Student: The target is a pyridoxamine 5'-phosphate oxidase N-terminal domain-containing protein from Bacteroidales: MIRKGGTLLDACEVITVASVDGKGYPRPVPVVKLAAEGCGQIWFATGAGSRKTAQFRANPKAGVSFFAGQDSVVLTGFIEEVPDPARRAFWQDWMLEHFPLGADDPEYCLLKFTAQCGTFWIGGEFVTYDL

The starting design is an 86-residue minibinder: SLEGRSPIVRRLYNALRKFKRKDDRGEISGEDVIQFALFFALLFGDRDEPDIRIVPDAARELLAVPSSDRRRVRHIAEKYLRILAQ

The two are predicted to dock like this:
Amino acid sequence: MIRKGGTLLDACEVITVASVDGKGYPRPVPVVKLAAEGCGQIWFATGAGSRKTAQFRANPKAGVSFFAGQDSVVLTGFIEEVPDPARRAFWQDWMLEHFPLGADDPEYCLLKFTAQCGTFWIGGEFVTYDL
Amino acid sequence: SLEGRSPIVRRLYNALRKFKRKDDRGEISGEDVIQFALFFALLFGDRDEPDIRIVPDAARELLAVPSSDRRRVRHIAEKYLRILAQ
Repeated sequence: MIRKGGTLLDACEVITVASVDGKGYPRPVPVVKLAAEGCGQIWFATGAGSRKTAQFRANPKAGVSFFAGQDSVVLTGFIEEVPDPARRAFWQDWMLEHFPLGADDPEYCLLKFTAQCGTFWIGGEFVTYDL
Repeated sequence: SLEGRSPIVRRLYNALRKFKRKDDRGEISGEDVIQFALFFALLFGDRDEPDIRIVPDAARELLAVPSSDRRRVRHIAEKYLRILAQ
């Protein structure tokens, strides 16, 4: 089931990531996925000045969800900022259209989600795992 | 004039100008412009800054148009160039 969740994630360019706001509310927002290792670790770029970035800096607890067709996955875990030089390794050429100063663009922030628990609804099966 | 615009909104203006130049040369599709606008809104639209709302507004208008309708996509992009330049 976990491997099928990673295959589903590979088909998703945009995923939902939830932060915790200053009032304690979950705040789900769509993000552009850059990379994943299975469904256990997910990397996405964000603008350094975005609300989600500030919220993850204050509270690293996070949720992720994604779906295709009738299949879906919900993950809970935590976010951390990726420091250099690892952050620079995730730079992709298409990002220049958005970050005109390249990998050194001060707005280029890379976040890494690490899953701790997942609920998988794939192929008619519905299961929850600690990851 | 871009004076008074946030740095992110200025980035949107510069990017749309680049796309217009590429479109004039036949080097870009409507799909490319729409995908750019969507990703730009996802990266930068979620911020507490002056005039930032124009970022998701531009993306919303472009997403409502079939990417094959290149004339309409170009019209919307030009609309936002004019708005941003005011």

How does it sit on the target?

Tutor: Every structure and binding outcome here is computed, and none is measured. The binder's second helix lays F36, F39, F40, L42, L43 and F44 across a surface that includes target V32, W94, H98 and F99. In the following loop, binder D46 forms salt bridges with target R27 and R51, and binder R47 with target E107. From the first helix, I8, R11 and K22 reach target E107, D105 and E97, respectively. Each mutant is compared with the best design so far, the incumbent.

Student: Are L43→H, F44→L and R47→A together tolerated without loss of predicted affinity?

Tutor: No, much of the predicted affinity is lost. The mutant has no reliable placement on the target. Two hydrophobic contacts and a salt-bridging residue change at once, so no single mutation can be blamed.

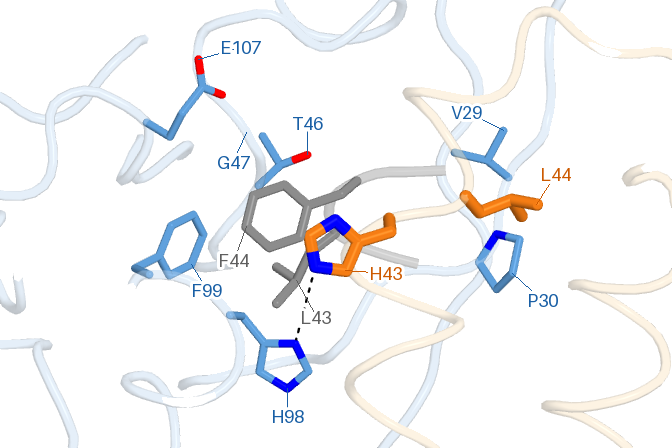
Binder L43→H and F44→L near target G47, H98 and F99, with old side chains gray, new ones orange and target residues blue. Dashes in these pictures mark polar contacts in a single prediction; the discussion ignores those that don't recur across predictions.

Student: Do I8→L, L43→I and R47→F leave predicted binding unchanged?

Tutor: No, predicted binding falls steeply. How this mutant docks is uncertain. The first two mutations only reshape hydrophobic side chains, while the third removes the charge facing target E107, but their effects cannot be separated here.

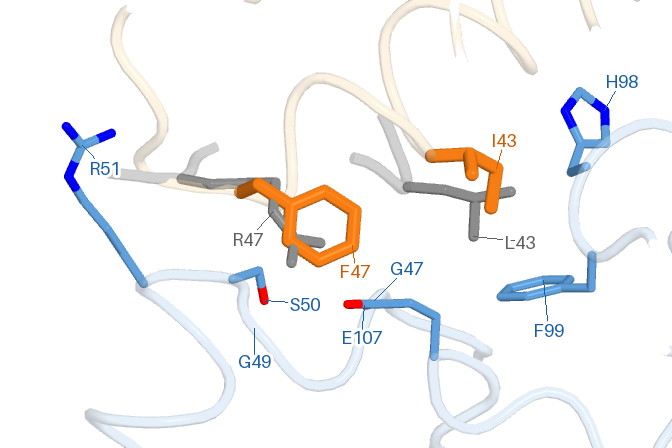
Binder L43→I and R47→F, overlaid on the earlier pose, near target H98, F99 and E107.

Student: Does F39→R weaken or strengthen modelled binding?

Tutor: It strengthens modelled binding, and this mutant becomes the incumbent. On the second helix, phenylalanine lay against target V32 and W94. Arginine keeps the W94 contact and adds a salt bridge to target E13, so this spot seems to suit a long side chain with a positive tip. Binder L43 also gains contact with target W94, and binder R47 and D48 with target R51.

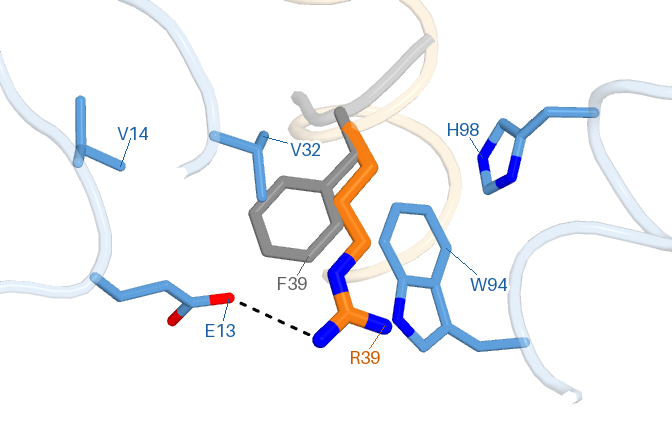
Binder F39→R near target E13, V32 and W94.

Student: Do I8→K, D46→E and D48→P weaken or strengthen the predicted association?

Tutor: They greatly weaken the predicted association. No dependable complex emerges. Both loop aspartates paired with target R51, and lengthening one while replacing the other with proline may distort the loop, though the lysine could also contribute.

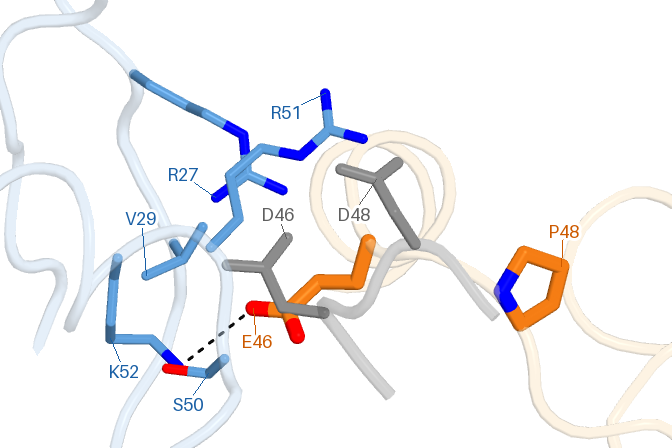
Binder D46→E and D48→P near target R27, R51 and K52.

Student: Is the F44→D mutant expected to hold on as well as the incumbent?

Tutor: No, it is expected to hold on far less well. The ring rested against target G47, H98, F99 and E107, and the mutant cannot be placed with confidence. Aspartate probably both sacrifices that packing and brings a negative charge near E107.

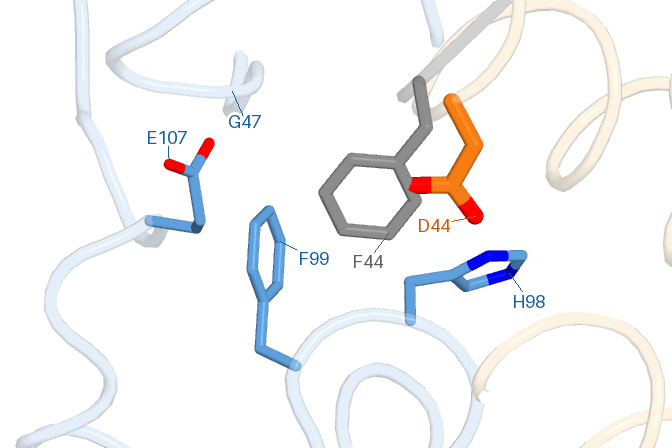
Binder F44→D near target G47, H98, F99 and E107.

Student: Is R47→N tolerated without loss of computed affinity?

Tutor: No, computed affinity drops sharply. The loop arginine paired with target E107 and made a backbone hydrogen bond with target R51, whereas asparagine only grazes target G49, S50 and R51. Binder I8 and F44 lose touch with E107 too, suggesting that the salt bridge secures this whole edge.

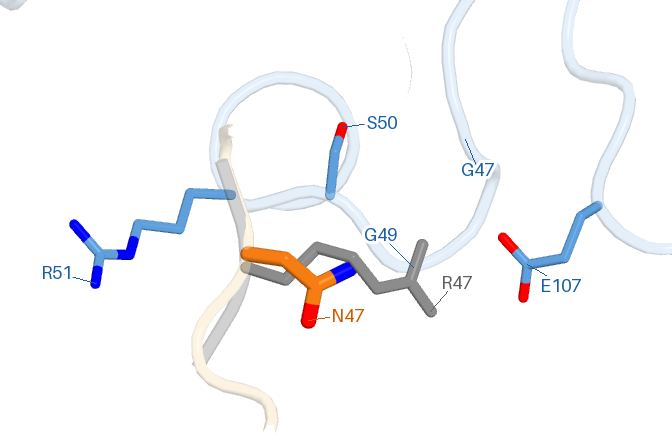
Binder R47→N near target G49, S50, R51 and E107.

Student: Does D46→T leave predicted binding unchanged?

Tutor: No, predicted binding goes down a long way. The aspartate paired with target R27 and R51 and hydrogen-bonded to the backbone at target R51 and K52. The mutant's position is unresolved, but a neutral, branched side chain seems a poor match for this basic patch.

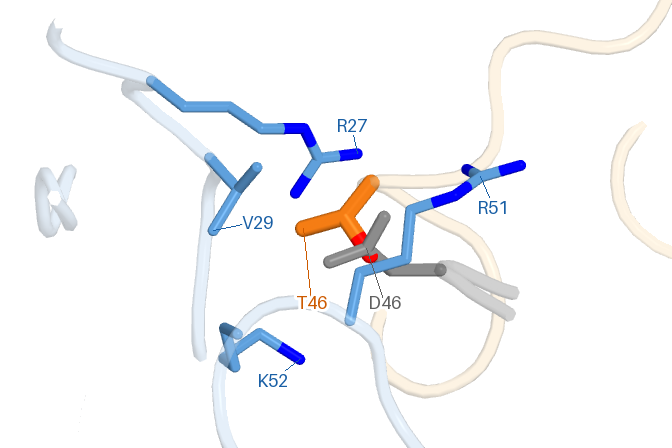
Binder D46→T, overlaid on the earlier pose, near target R27, R51 and K52.

Student: Does D46→N weaken or strengthen modelled binding?

Tutor: It severely weakens modelled binding. Again there is no trustworthy pose. Asparagine has nearly the shape of aspartate without its charge, which points to the carboxylate as what target R27 and R51 need.

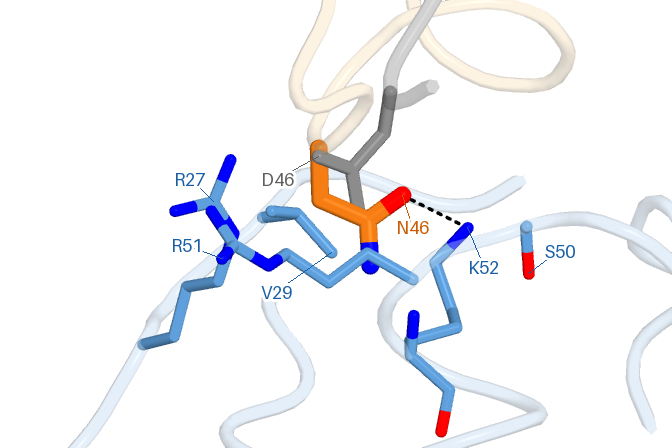
Binder D46→N near target R27, R51 and K52.

Student: Does the D23→F mutant weaken or strengthen the predicted association?

Tutor: It strengthens the predicted association and becomes the incumbent, keeping R39. Neither residue at this first-helix position makes lasting contact with the target, so any effect is presumably indirect. Binder F19, L42 and D46 gain contacts with target E97, V31 and K52, respectively, while binder F36 leaves E97 and D46 loses its salt bridge to target R51. These mixed shifts offer no clear explanation.

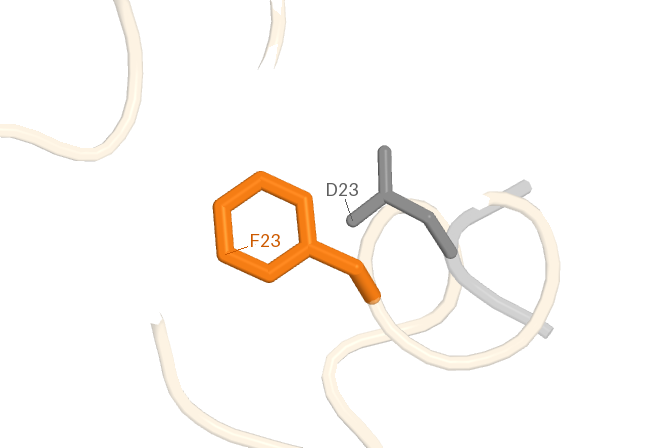
Binder D23→F, with no target residue close enough to draw.

Student: Is the F44→Y mutant expected to hold on as well as the incumbent?

Tutor: No, it is expected to hold on less well. Tyrosine keeps the ring's contacts and adds a hydrogen bond to the backbone of target H98. Elsewhere, binder R39 reaches H98 and binder D46 regains its bridge to target R51, but the contacts with target V31 and K52 loosen. Accommodating the hydroxyl may shift the fit, so an extra hydrogen bond is no guarantee of improvement.

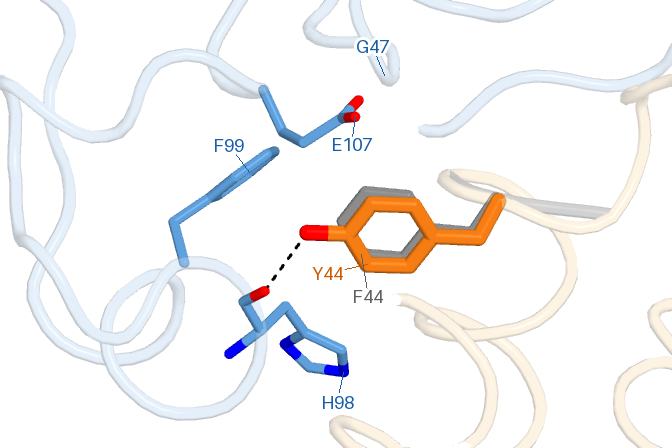
Binder F44→Y near target G47, H98, F99 and E107.

Student: Are L12→F, F19→V and R53→P tolerated without loss of predicted affinity?

Tutor: Yes, predicted affinity even improves, and all three join the incumbent. Positions 12, in the first helix, and 53, in the third, have no persistent target contact before or after. V19 only brushes target E97, where F19 rested. Binder K22 now pairs with E97, and binder F36 returns to it and makes a backbone hydrogen bond with target H98. The smaller valine may make room for them, but no mutation can be credited alone.

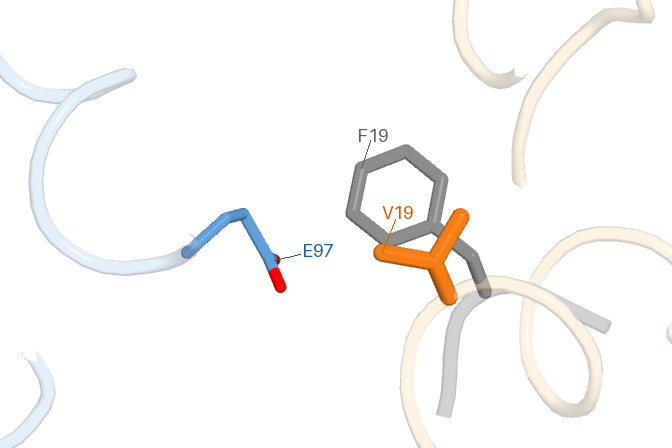
Binder F19→V near target E97.

Student: Does L43→A leave computed binding unchanged?

Tutor: No, computed binding falls heavily. Leucine fills a pocket lined by target V32, A45, W94, H98 and F99. Alanine keeps the backbone hydrogen bond with target G47 and adds one with target T46, but these apparently cannot make up for the vacated pocket.

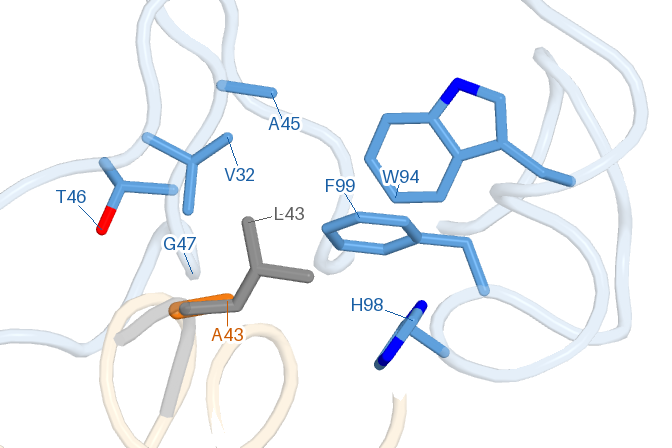
Binder L43→A near target V32, A45, W94 and F99.

Student: Do F40→Q, L43→E and D46→L weaken or strengthen modelled binding?

Tutor: They weaken modelled binding drastically. The mutant has no convincing docked arrangement. It loses a ring that lay against target H98, puts a charge at the hydrophobic pocket position and removes one facing the basic patch, and any of these could be responsible.

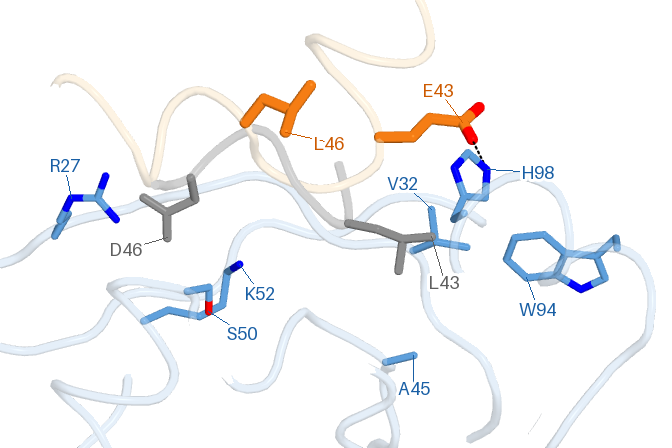
Binder D46→L and L43→E near target R27, V32, K52 and W94.

Student: Does the L43→V mutant weaken or strengthen the predicted association?

Tutor: It greatly weakens the predicted association. Valine touches target T46 and F99 and keeps the backbone bond with G47, but no longer reaches V32, A45, W94 or H98. Hydrophobic character seems insufficient without leucine's length and shape.

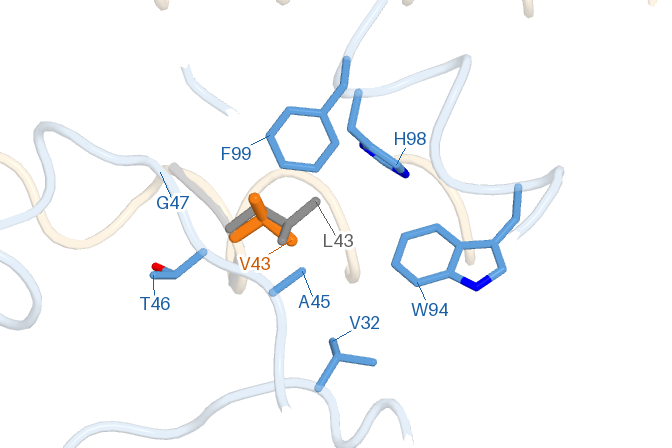
Binder L43→V near target V32, T46, W94 and F99.

Student: Is the L43→K mutant expected to hold on as well as the incumbent?

Tutor: No, its expected hold is much weaker. Lysine reaches target H98 and F99 but misses V32, A45 and W94, and its charge is probably costly to bury. Binder R39 also loses its packing against W94 and H98, and binder K22 its bridge to target E97.

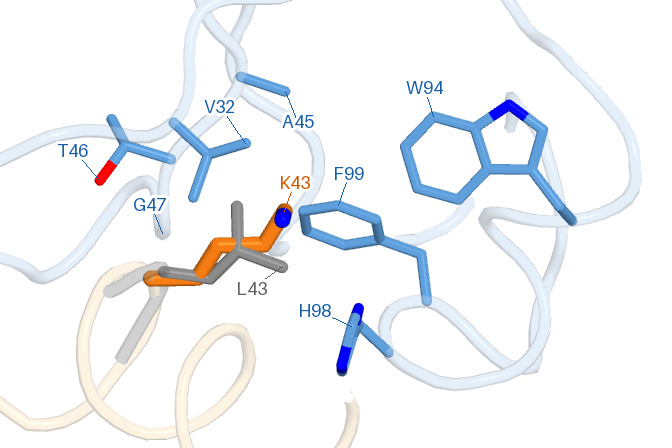
Binder L43→K near target V32, W94, H98 and F99.

Student: Is R47→F alone tolerated without loss of predicted affinity?

Tutor: No, the predicted loss is large. The ring lies against target G47, G49, S50 and E107 but cannot form arginine's salt bridge, and binder D46 loses its own bridge to target R51. As with asparagine, the missing positive charge is the likely cause.

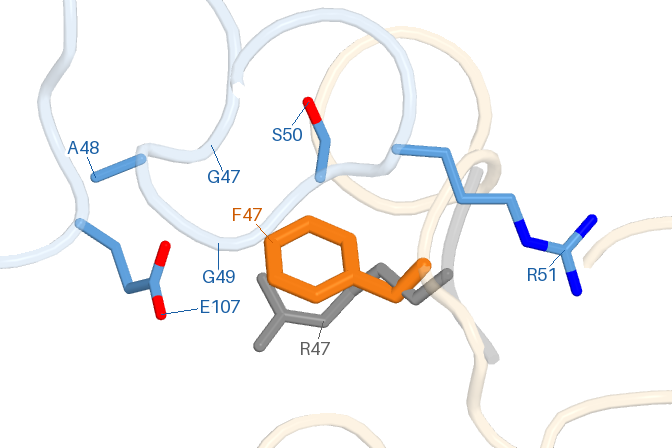
Binder R47→F near target G47, G49, S50 and E107.

Student: Does R39→K leave computed binding unchanged?

Tutor: Yes, computed binding is about the same, and the incumbent keeps R39. Lysine preserves the salt bridge to target E13 and the packing against target W94, though not the contact with H98. Either long, positive side chain seems to serve.

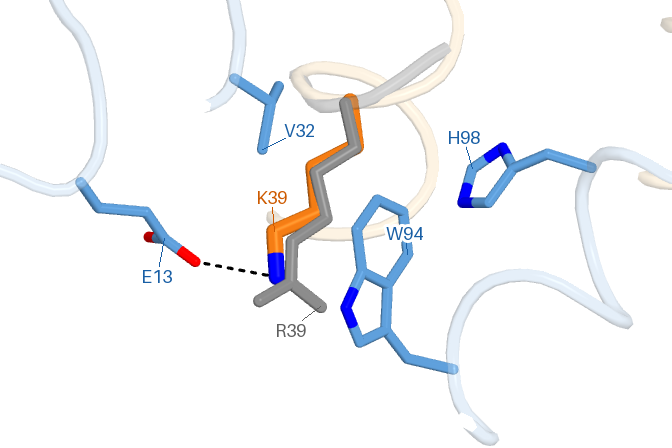
Binder R39→K near target E13, W94 and H98.

Student: Does R11→F weaken or strengthen modelled binding?

Tutor: It weakens modelled binding by a wide margin. From the first helix, arginine pairs with target D105, lies against E107 and hydrogen-bonds to the backbone of H98. Phenylalanine instead touches target E97, H98 and P100, which apparently does not replace those polar interactions.

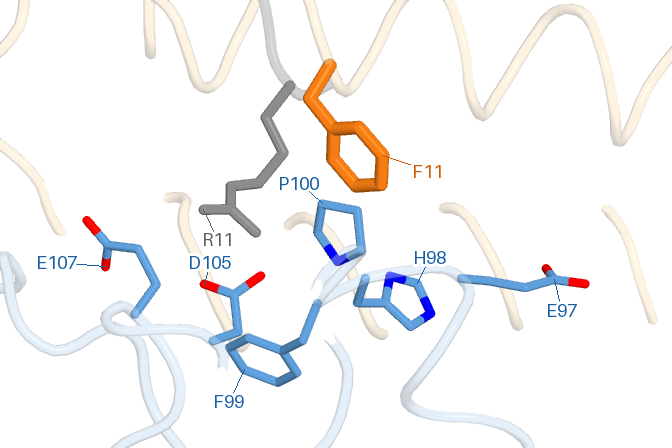
Binder R11→F near target H98, P100, D105 and E107.

Student: Which design ranks best overall?

Tutor: The one carrying L12→F, F19→V, D23→F, F39→R and R53→P. It has a confidently modelled interface and is predicted to bind far better than the start: SLEGRSPIVRRFYNALRKVKRKFDRGEISGEDVIQFALRFALLFGDRDEPDIPIVPDAARELLAVPSSDRRRVRHIAEKYLRILAQ

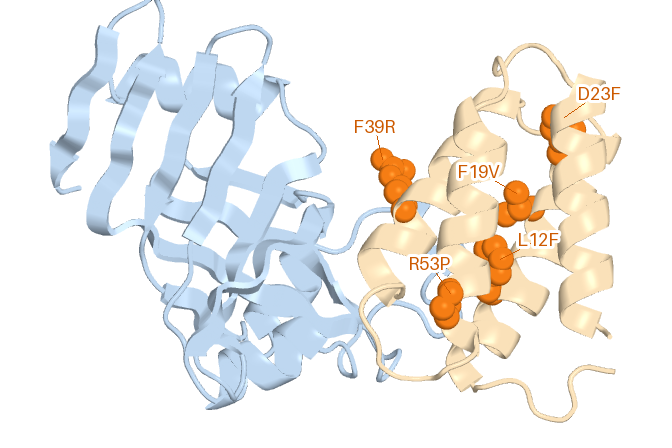
The final complex, with the target pale blue, the binder pale orange and side chains that differ from the start as orange spheres.

Student: What does this target want from a binder?

Tutor: The predictions favor a closely fitted hydrophobic center surrounded by complementary charges. At the center, they favor leucine at binder position 43, filling the pocket by target V32, A45 and W94, and phenylalanine at 44, against target H98 and F99. Binder F36, F40 and L42 extend that surface, though none is tested alone.

Around it, they favor aspartate at 46 for target R27, R51 and K52, arginine at 47 for target E107, arginine at 11 for target D105, and arginine or lysine at 39 for target E13 and W94. Positions outside the interface, such as 23, can matter too.

They argue against shortening or charging position 43, putting an acid or even a hydroxyl at 44, neutralizing 46, or giving up the salt bridges at 11 and 47 for aromatic packing.